# Shaping a nanobody against a plasmid stabilization protein

The target is a plasmid stabilization protein from Alphaproteobacteria, possibly a single domain of it. The site is a mostly helical surface that mixes charged and hydrophobic side chains.

Target sequence: MPSVRYTRRARNDVDEIIEYIAHDNPSAAETFFHRLVGKFYDLAQSPLMGREHTEFGAEVRLLPFGNYIIFYRPETSGVIIVRVLHGARHLPAAFNSEG

The binder is a nanobody of 124 residues, numbered sequentially rather than by an antibody scheme, and it begins without a reliable pose on the target.

Starting sequence: QVQLQESGGGLVQAGDSLRLSCAASGRTFGGHVVGWFRQAPGKEREFVAGIDLLDGSTHYADFVKGRFTISRDNVKNTVYLQMNSLKPEDTAVYYCAAALTSRGYRSPEGYAYWGQGTQVTVSS

Here is the predicted structure of the unmutated complex.
């Protein structure tokens, strides 16, 4: 089975997004979480789906997901999720921040 | 709407093992953290173990000391608590709960969905 791993920053990113949505609409947050995790497993099955953007690091790839950008790297048996950031942010600065 | 259902409780002797199950209705637990809590008579509900469904990481209360193991069946929508070397002080109602995020992992306030509980009784 392809695996999905997460950096500490990616876990924090997901938590922050879910808390943001849930503040106004807990049901929407549950739906978004389910869809997002599903996309992560799609990536694990097809790791080259996203475009390579090595300006963010060796082997880093980006995949749009709604208003968000998933930053990840392929691994031997899946992917590691590096960041999940809102597409309207200045991505180089946001990528390098603690969140 | 998510409903959680615990099973596997019962009456056992000290030293025995039990496996508790937590099944979620539908496709999700309603969040990415599933926790087990317990409540003995006259005591506060306390954290036992948790699993982060996002990355598979697990966390345990200090009193567990390697006796309990939390796990997930990736095919079934089910989380397990394997309880080995049970002691009389483990006697409690065990609750499964789910939280939207990993913040407040050890606190009941961080969990949005709760099961009805399953009784575990360990006789000396």
């Amino acid at each position: 089975m392809p695996s999905v791993r997460y950096t500490r920053r990616a876990r924090n990113d997901v938590d922050e997004i879910i808390e943001y949505i849930a503040h106004d609409n807990p049901s929407a947050a549950e739906t978004f979480f389910h869809r997002l995790v599903g996309k992560f497993y799609d990536l694990a099955q097809s790791p080259l789906m996203g475009r390579e953007h090595t300006e963010f690091g060796a082997e880093v790839r980006l995949l749009p997901f709604g208003n968000y950008i998933i930053f990840y790297r392929p691994e031997t048996s899946g992917v590691i999720i590096v960041r999940v950031l809102h597409g309207a942010r200045h991505l180089p600065a946001a990528f390098n921040s603690e969140g | 709407q998510v409903q959680l259902q615990e099973s596997g409780g019962g009456l056992v002797q000290a030293g025995d093992s039990l496996r508790l199950s937590c099944a979620a209705s539908g496709r999700t637990f309603g969040g990415h953290v599933v926790g087990w809590f317990r409540q003995a008579p006259g005591k506060e509900r306390e954290f036992v173990a948790g699993i982060d469904l996002l990355d598979g990481s697990t966390h345990y209360a200090d009193f567990v000391k390697g006796r309990f193991t939390i796990s997930r069946d990736n095919v079934k929508n089910t989380v397990y608590l394997q309880m080995n070397s049970l002691k009389p002080e483990d006697t409690a109602v065990y609750y499964c709960a789910a939280a939207l995020t990993s913040r407040g992992y050890r606190s009941p306030e961080g969990y949005a969905y709760w099961g009805q509980g399953t009784q575990v009784t360990v006789s000396s």

Every structure and binding effect here is a model's prediction, presumably a reasonable guess but never a measurement. Each step makes replacements in the binder and is compared with the parent sequence, the best design so far. Replacements carry forward only where stated.

## 1. Positions 54 and 103

What follows from L to F at position 54 in CDR2 and R to F at position 103 in CDR3? Neither old residue has dependable contacts.

Result: Predicted stability is essentially unchanged, and the parent sequence stays. The added aromatic rings leave the pose uncertain.

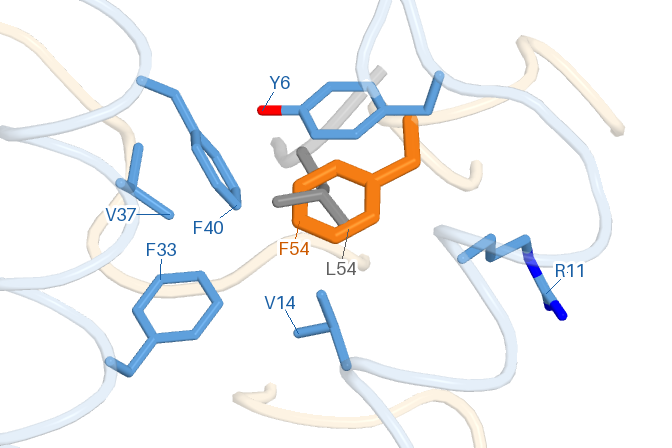
L to F at position 54 near target Y6, F33 and F40, with the old side chain gray, the new one orange and target residues blue. In every panel, a dashed line is a polar contact in that particular model; the description keeps to bonds found in a majority of the models.

## 2. Position 102

What about S to Y at position 102 in CDR3, where the serine has no established partner?

Result: The replacement is predicted to destabilize the complex. With the pose still unresolved, no contact explains why.

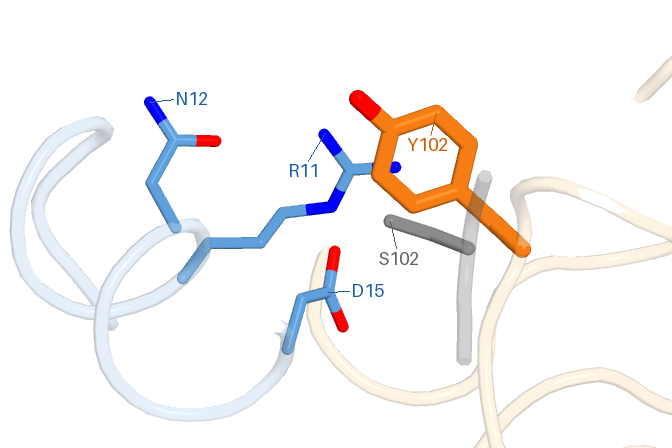
S to Y at position 102, with target R11, N12 and D15.

## 3. Positions 32 and 100

Neither binder H32 in CDR1 nor L100 in CDR3 has a defined contact. What happens with H to R at position 32 and L to F at position 100?

Result: The pair is predicted to stabilize the complex greatly and becomes the parent sequence. A pose emerges in which binder R32 forms a salt bridge with target D15, hydrogen-bonds to the backbone of R11 and lies against F33. Binder F100 covers target I18, A22, P26 and A29. Charge pairing and hydrophobic burial may both contribute.

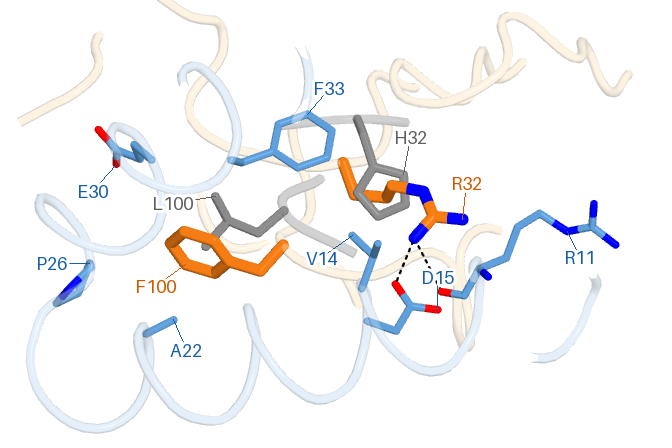
H to R at position 32 and L to F at position 100, with target R11, D15, A22, P26 and F33.

## 4. Positions 32 and 101

Binder R32 holds target R11, D15 and F33, while T101 in CDR3 rests on target D15 and E19. How do R to H at position 32 and T to Y at position 101 fare?

Result: Together they are predicted to destabilize the complex severely. The pose becomes unreliable, perhaps through losing arginine's charge and reach, through crowding by tyrosine, or both.

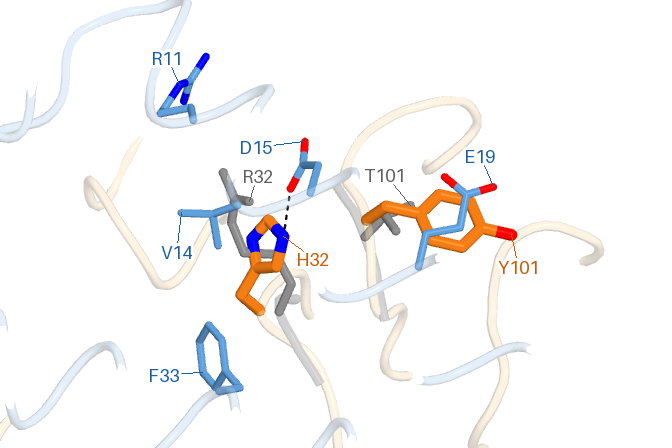
R to H at position 32 and T to Y at position 101, with target R11, D15, E19 and F33.

## 5. Position 113

Binder Y113 in CDR3 leans on target E30 and hydrogen-bonds to it. What does Y to E at position 113 do?

Result: Strong destabilization is predicted. The new glutamate finds no lasting partner, probably because it cannot donate the hydrogen bond and shares the charge of target E30.

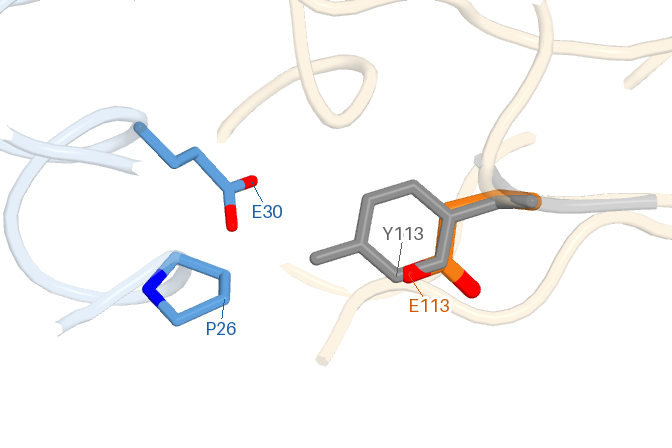
Y to E at position 113, with target P26 and E30.

## 6. Position 100

Binder F100 sits on target I18, A22, P26 and A29. What comes of F to W at position 100?

Result: Tryptophan is predicted to destabilize the complex substantially. It keeps those contacts and reaches target E30, which gains a hydrogen bond with binder T28 but loses binder V2 and Y113. The larger ring seems to displace useful partners.

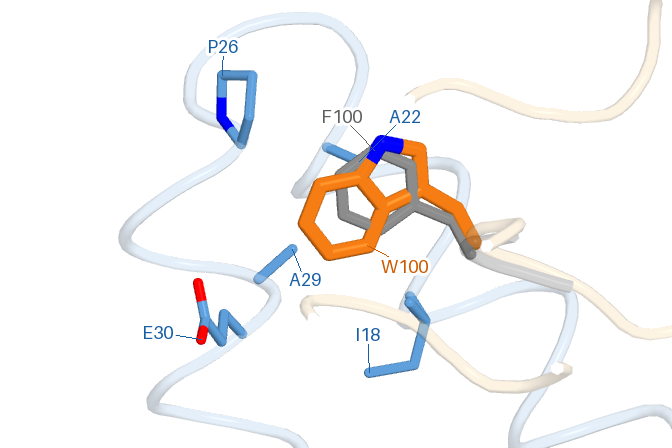
F to W at position 100, with target I18, A22, P26, A29 and E30.

## 7. Position 101

How does T to N at position 101 play out, given that threonine nestles against target D15 and E19?

Result: The complex is predicted to be much less stable. Asparagine still touches target D15 and adds a hydrogen bond to E19, but binder Y113 lets go of target E30. Threonine's compact, branched shape may position the loop better.

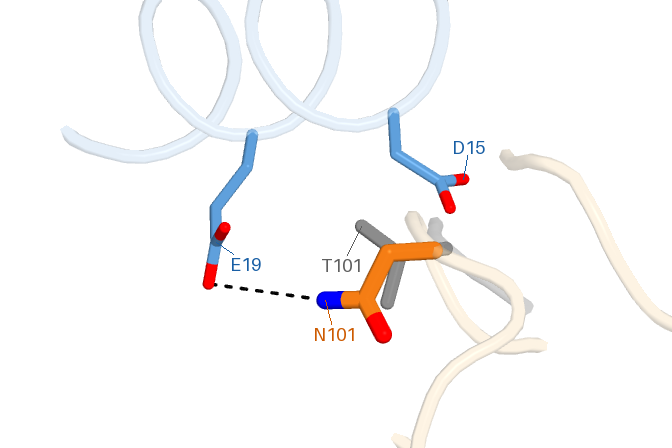
T to N at position 101, with target D15 and E19.

## 8. Position 100

With binder F100 still on the nonpolar patch around target A22 and P26, what is the effect of F to H at position 100?

Result: Histidine is predicted to stabilize the complex greatly and enters the parent sequence. It touches and hydrogen-bonds to target E30. Binder T101 gains target I18 and binder R103 gains target D15, though binder V2 and L53 lose contacts. A small polar ring apparently satisfies the glutamate while letting CDR3 settle closer.

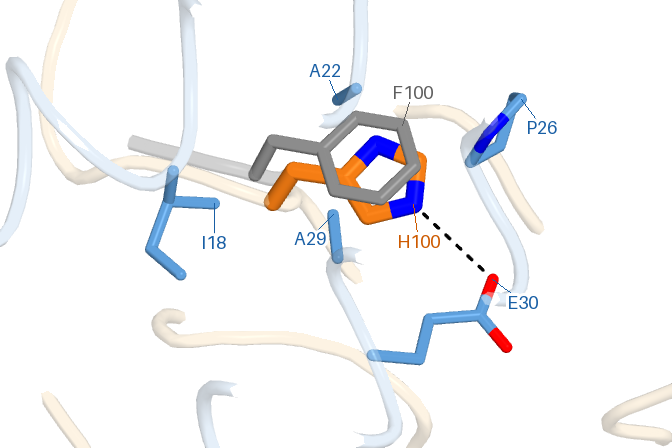
F to H at position 100, with target I18, A22, P26, A29 and E30.

## 9. Positions 30 and 32

In CDR1, binder G30 only grazes target E30, and R32 engages target R11, D15 and F33. What do G to F at position 30 and R to F at position 32 bring?

Result: The prediction is a sharply destabilized complex. Binder F30 reaches target V37 and Y41, and binder F32 moves to target E30 and H34. Binder L54 leaves target V14 and F40. The new contacts, including a salt bridge from binder D52 to target R11, seemingly cannot make up for those lost.

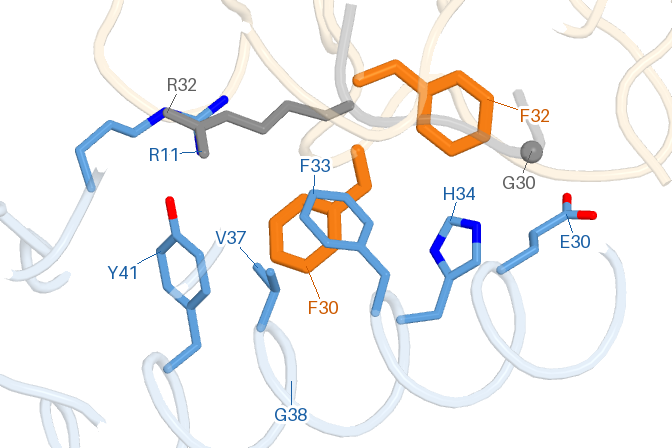
G to F at position 30 and R to F at position 32, with target E30, H34, V37 and Y41.

## 10. Positions 28 and 32

Binder T28 in CDR1 touches target H34, and R32 bonds to target D15 and the R11 backbone. What follows from T to D at position 28 and R to K at position 32?

Result: These are predicted to destabilize the complex considerably. Aspartate hydrogen-bonds to target H34 but sits near the like charge of E30. Lysine keeps the salt bridge without the backbone bond, and binder H100 loses its hydrogen bond to target E30. Either replacement could be responsible.

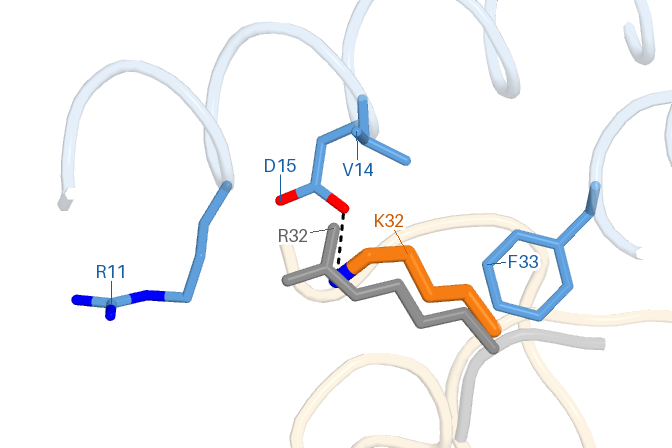
R to K at position 32, with target R11, V14, D15 and F33.

## 11. Positions 32 and 101

What about R to H at position 32 with T to S at position 101? The arginine contacts target R11, D15 and F33, and the threonine target D15, I18 and E19.

Result: A large loss of stability is predicted. Histidine hydrogen-bonds to target D15, replacing the salt bridge and missing the R11 backbone. Serine bonds to target E19 but gives up I18, plausibly for lack of a methyl group. Binder L54 and H100 also lose interactions, so the cost may be spread widely.

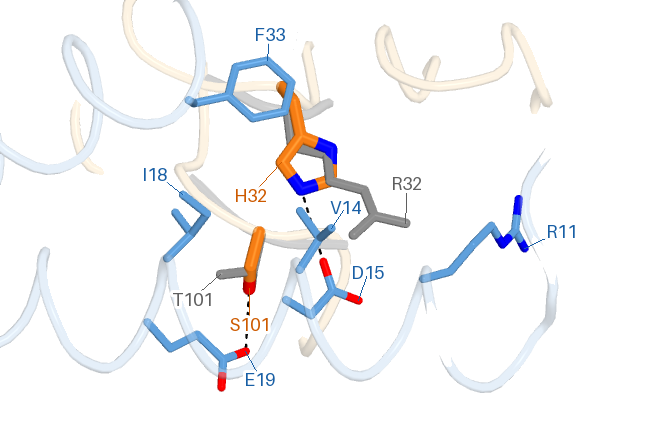
R to H at position 32 and T to S at position 101, with target R11, D15, I18 and E19.

## 12. Positions 31 and 32

Binder G31 in CDR1 just brushes target F33, and R32 pairs with target D15. What happens with G to P at position 31 and R to D at position 32?

Result: The combination is predicted to destabilize the complex severely, leaving no dependable pose. Aspartate would likely repel target D15, and proline may distort the loop.

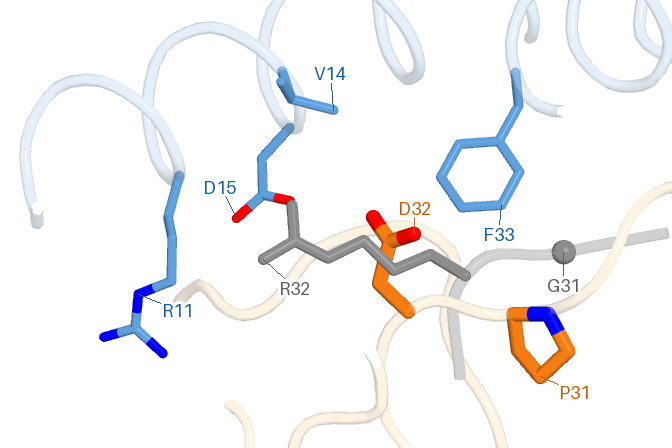
G to P at position 31 and R to D at position 32, with target R11, D15 and F33.

## 13. Position 32

What does R to K at position 32 do alone, where arginine links target D15, F33 and the R11 backbone?

Result: Even this conservative replacement is predicted to destabilize the complex strongly. Lysine keeps target D15 and F33 and touches V14, but the backbone hydrogen bond disappears, and binder H100 and Y113 loosen their hold on target E30. Charge alone seems insufficient, since arginine's broad guanidinium group can serve several partners at once.

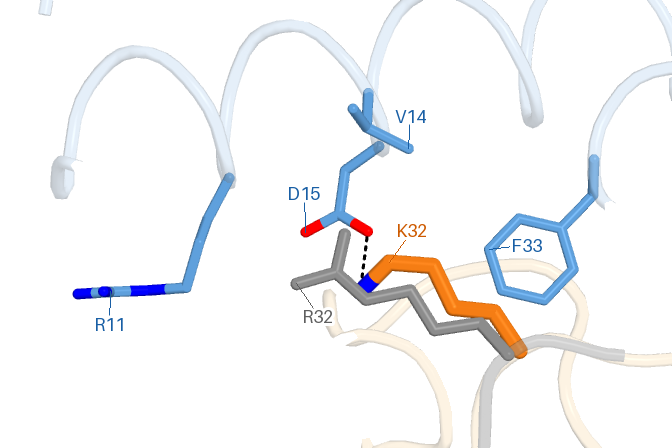
R to K at position 32, with target R11, V14, D15 and F33.

## 14. Positions 32 and 55

Binder R32 pairs with target D15, while D55 in CDR2 pairs with target R11 and touches Y6. How do R to L at position 32 and D to M at position 55 fare?

Result: Predicted stability falls steeply. The pose shifts, with leucine retaining only target F33 and methionine lying along target Y6, T7 and R11. Binder L54 leaves target V14, F33 and F40. Although binder D52 picks up target R11, removing the original charge pairs probably unseats the loops.

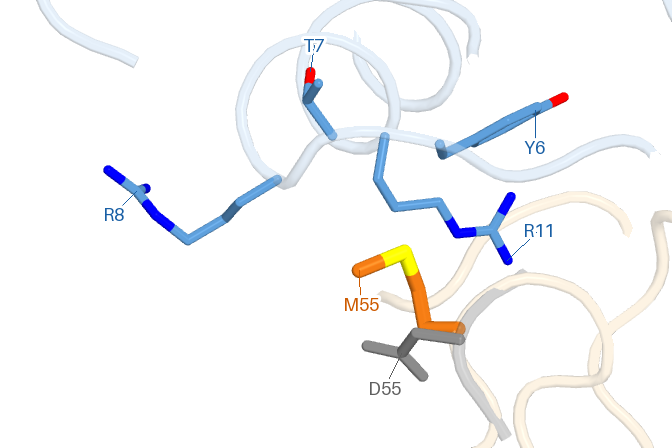
D to M at position 55, with target Y6, T7, R8 and R11 and the old binder overlaid on the new pose.

## 15. Positions 100 and 113

Binder H100 and Y113 each hydrogen-bond to target E30. What comes of H to F at position 100 and Y to R at position 113?

Result: The pair is predicted to destabilize the complex heavily. Arginine forms a salt bridge with target E30, while phenylalanine returns to target I18, A22 and P26. The contacts gained by binder T101 and R103 in step 8 vanish. Undoing that step could explain the loss, so arginine's own effect is unclear.

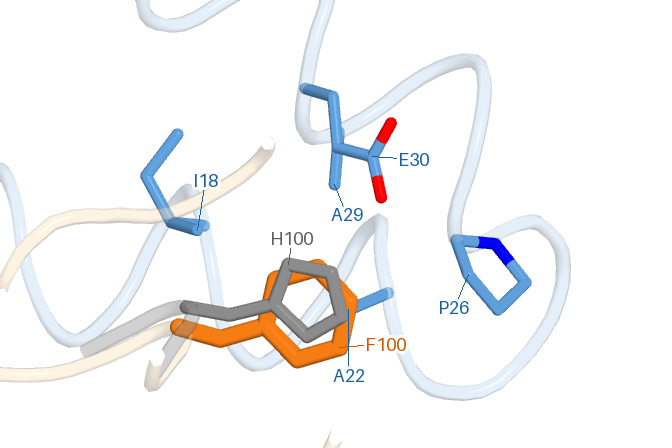
H to F at position 100, with target I18, A22, P26, A29 and E30.

## 16. Positions 31 and 107

Binder G31 scarcely meets target F33, and S107 in CDR3 has no regular partner. What do G to F at position 31 and S to R at position 107 bring?

Result: They are predicted to stabilize the complex, and both join the parent sequence. Phenylalanine lies against target E30, while arginine makes no persistent contact. Added packing is a plausible reason, but an indirect effect of arginine cannot be excluded.

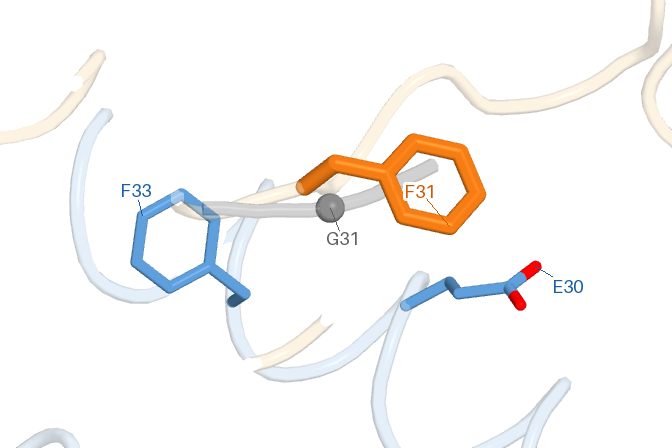
G to F at position 31, with target E30 and F33.

## 17. Positions 54 and 102

Binder L54 fits among target Y6, R11, V14, F33 and F40, and S102 hydrogen-bonds to target D15 through its side chain and backbone. What about L to V at position 54 and S to H at position 102?

Result: Major destabilization is predicted, and the pose becomes uncertain. Valine may be too short for its pocket, or histidine too bulky to take serine's place.

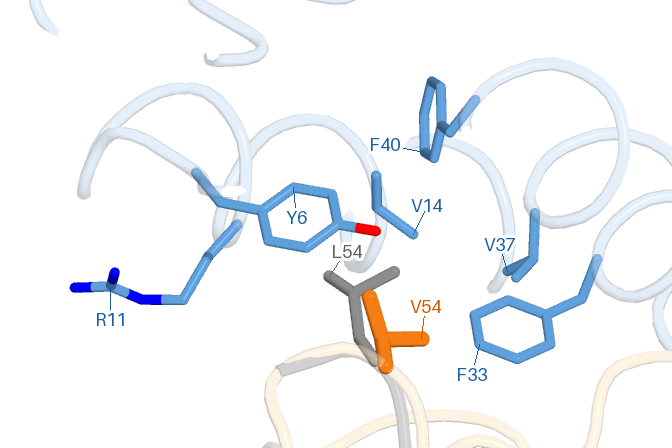
L to V at position 54, with target Y6, V14, F33 and F40 and the variant overlaid on the earlier pose.

## 18. Position 54

What is the effect of L to I at position 54, in the pocket lined by target Y6, V14, F33 and F40?

Result: Isoleucine is predicted to destabilize the complex greatly, with no reliable pose remaining. It matches leucine in size but, like valine, branches next to the backbone, suggesting that shape matters here.

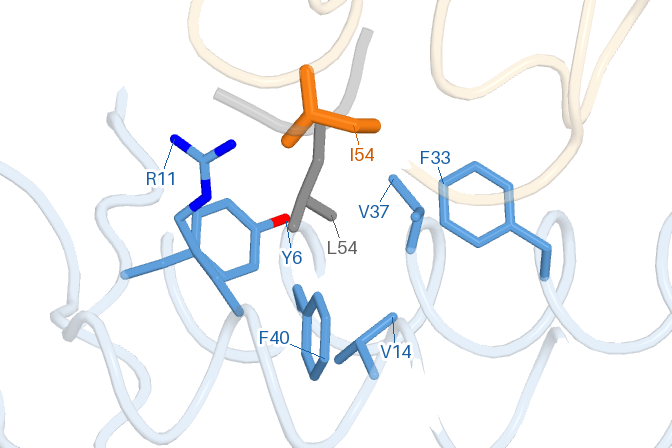
L to I at position 54, with target Y6, V14, F33 and F40.

## 19. Positions 31 and 101

Binder F31 rests on target E30, and T101 on target D15, I18 and E19. What follows from F to V at position 31 and T to Y at position 101?

Result: The complex is predicted to be far less stable, and the pose is lost. Tyrosine may crowd the helix, as suspected in step 4, but valine could also contribute.

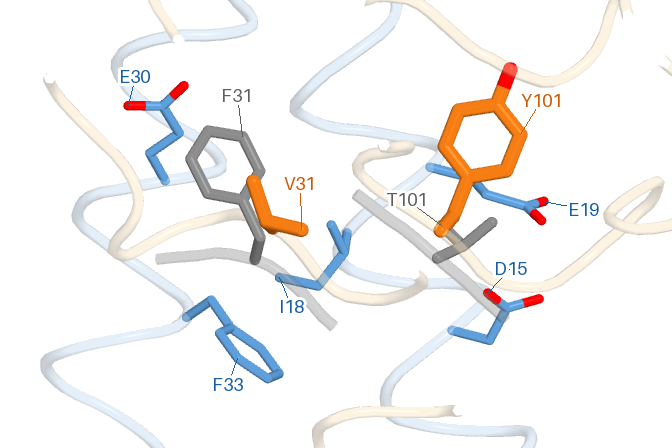
F to V at position 31 and T to Y at position 101, with target D15, I18, E19 and E30.

## What this target wants

The best design comes from step 16 and differs from the start by carrying F31, R32, H100 and R107. Its modelled interface is confident, and it is predicted to form a far more stable complex than the start.

Final sequence: QVQLQESGGGLVQAGDSLRLSCAASGRTFGFRVVGWFRQAPGKEREFVAGIDLLDGSTHYADFVKGRFTISRDNVKNTVYLQMNSLKPEDTAVYYCAAAHTSRGYRRPEGYAYWGQGTQVTVSS

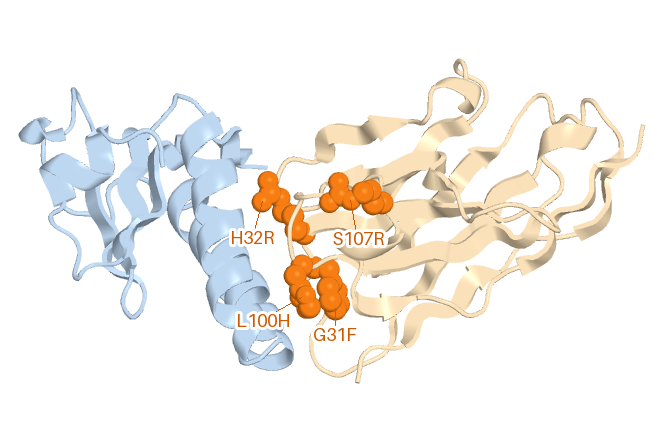
The final complex, with the target pale blue, the binder pale orange and side chains that differ from the start as orange spheres.

The predictions favor arginine at binder position 32, joining target D15, F33 and the R11 backbone. They favor leucine at 54 for the hydrophobic pocket, beside binder D55 paired with target R11. Along the acidic helix, compact T101 and S102 fit closely, and binder R103 forms salt bridges with target E16 and E19. Target E30 prefers hydrogen-bond donors, histidine at 100 and tyrosine at 113, with binder F31 packed alongside.

The predictions argue against an acid facing target E30, tryptophan at 100, asparagine at 101, lysine at 32 and isoleucine at 54. At this site, keeping a residue's charge or size does not appear to be enough, and a new contact can cost more than it adds when it disturbs its neighbors.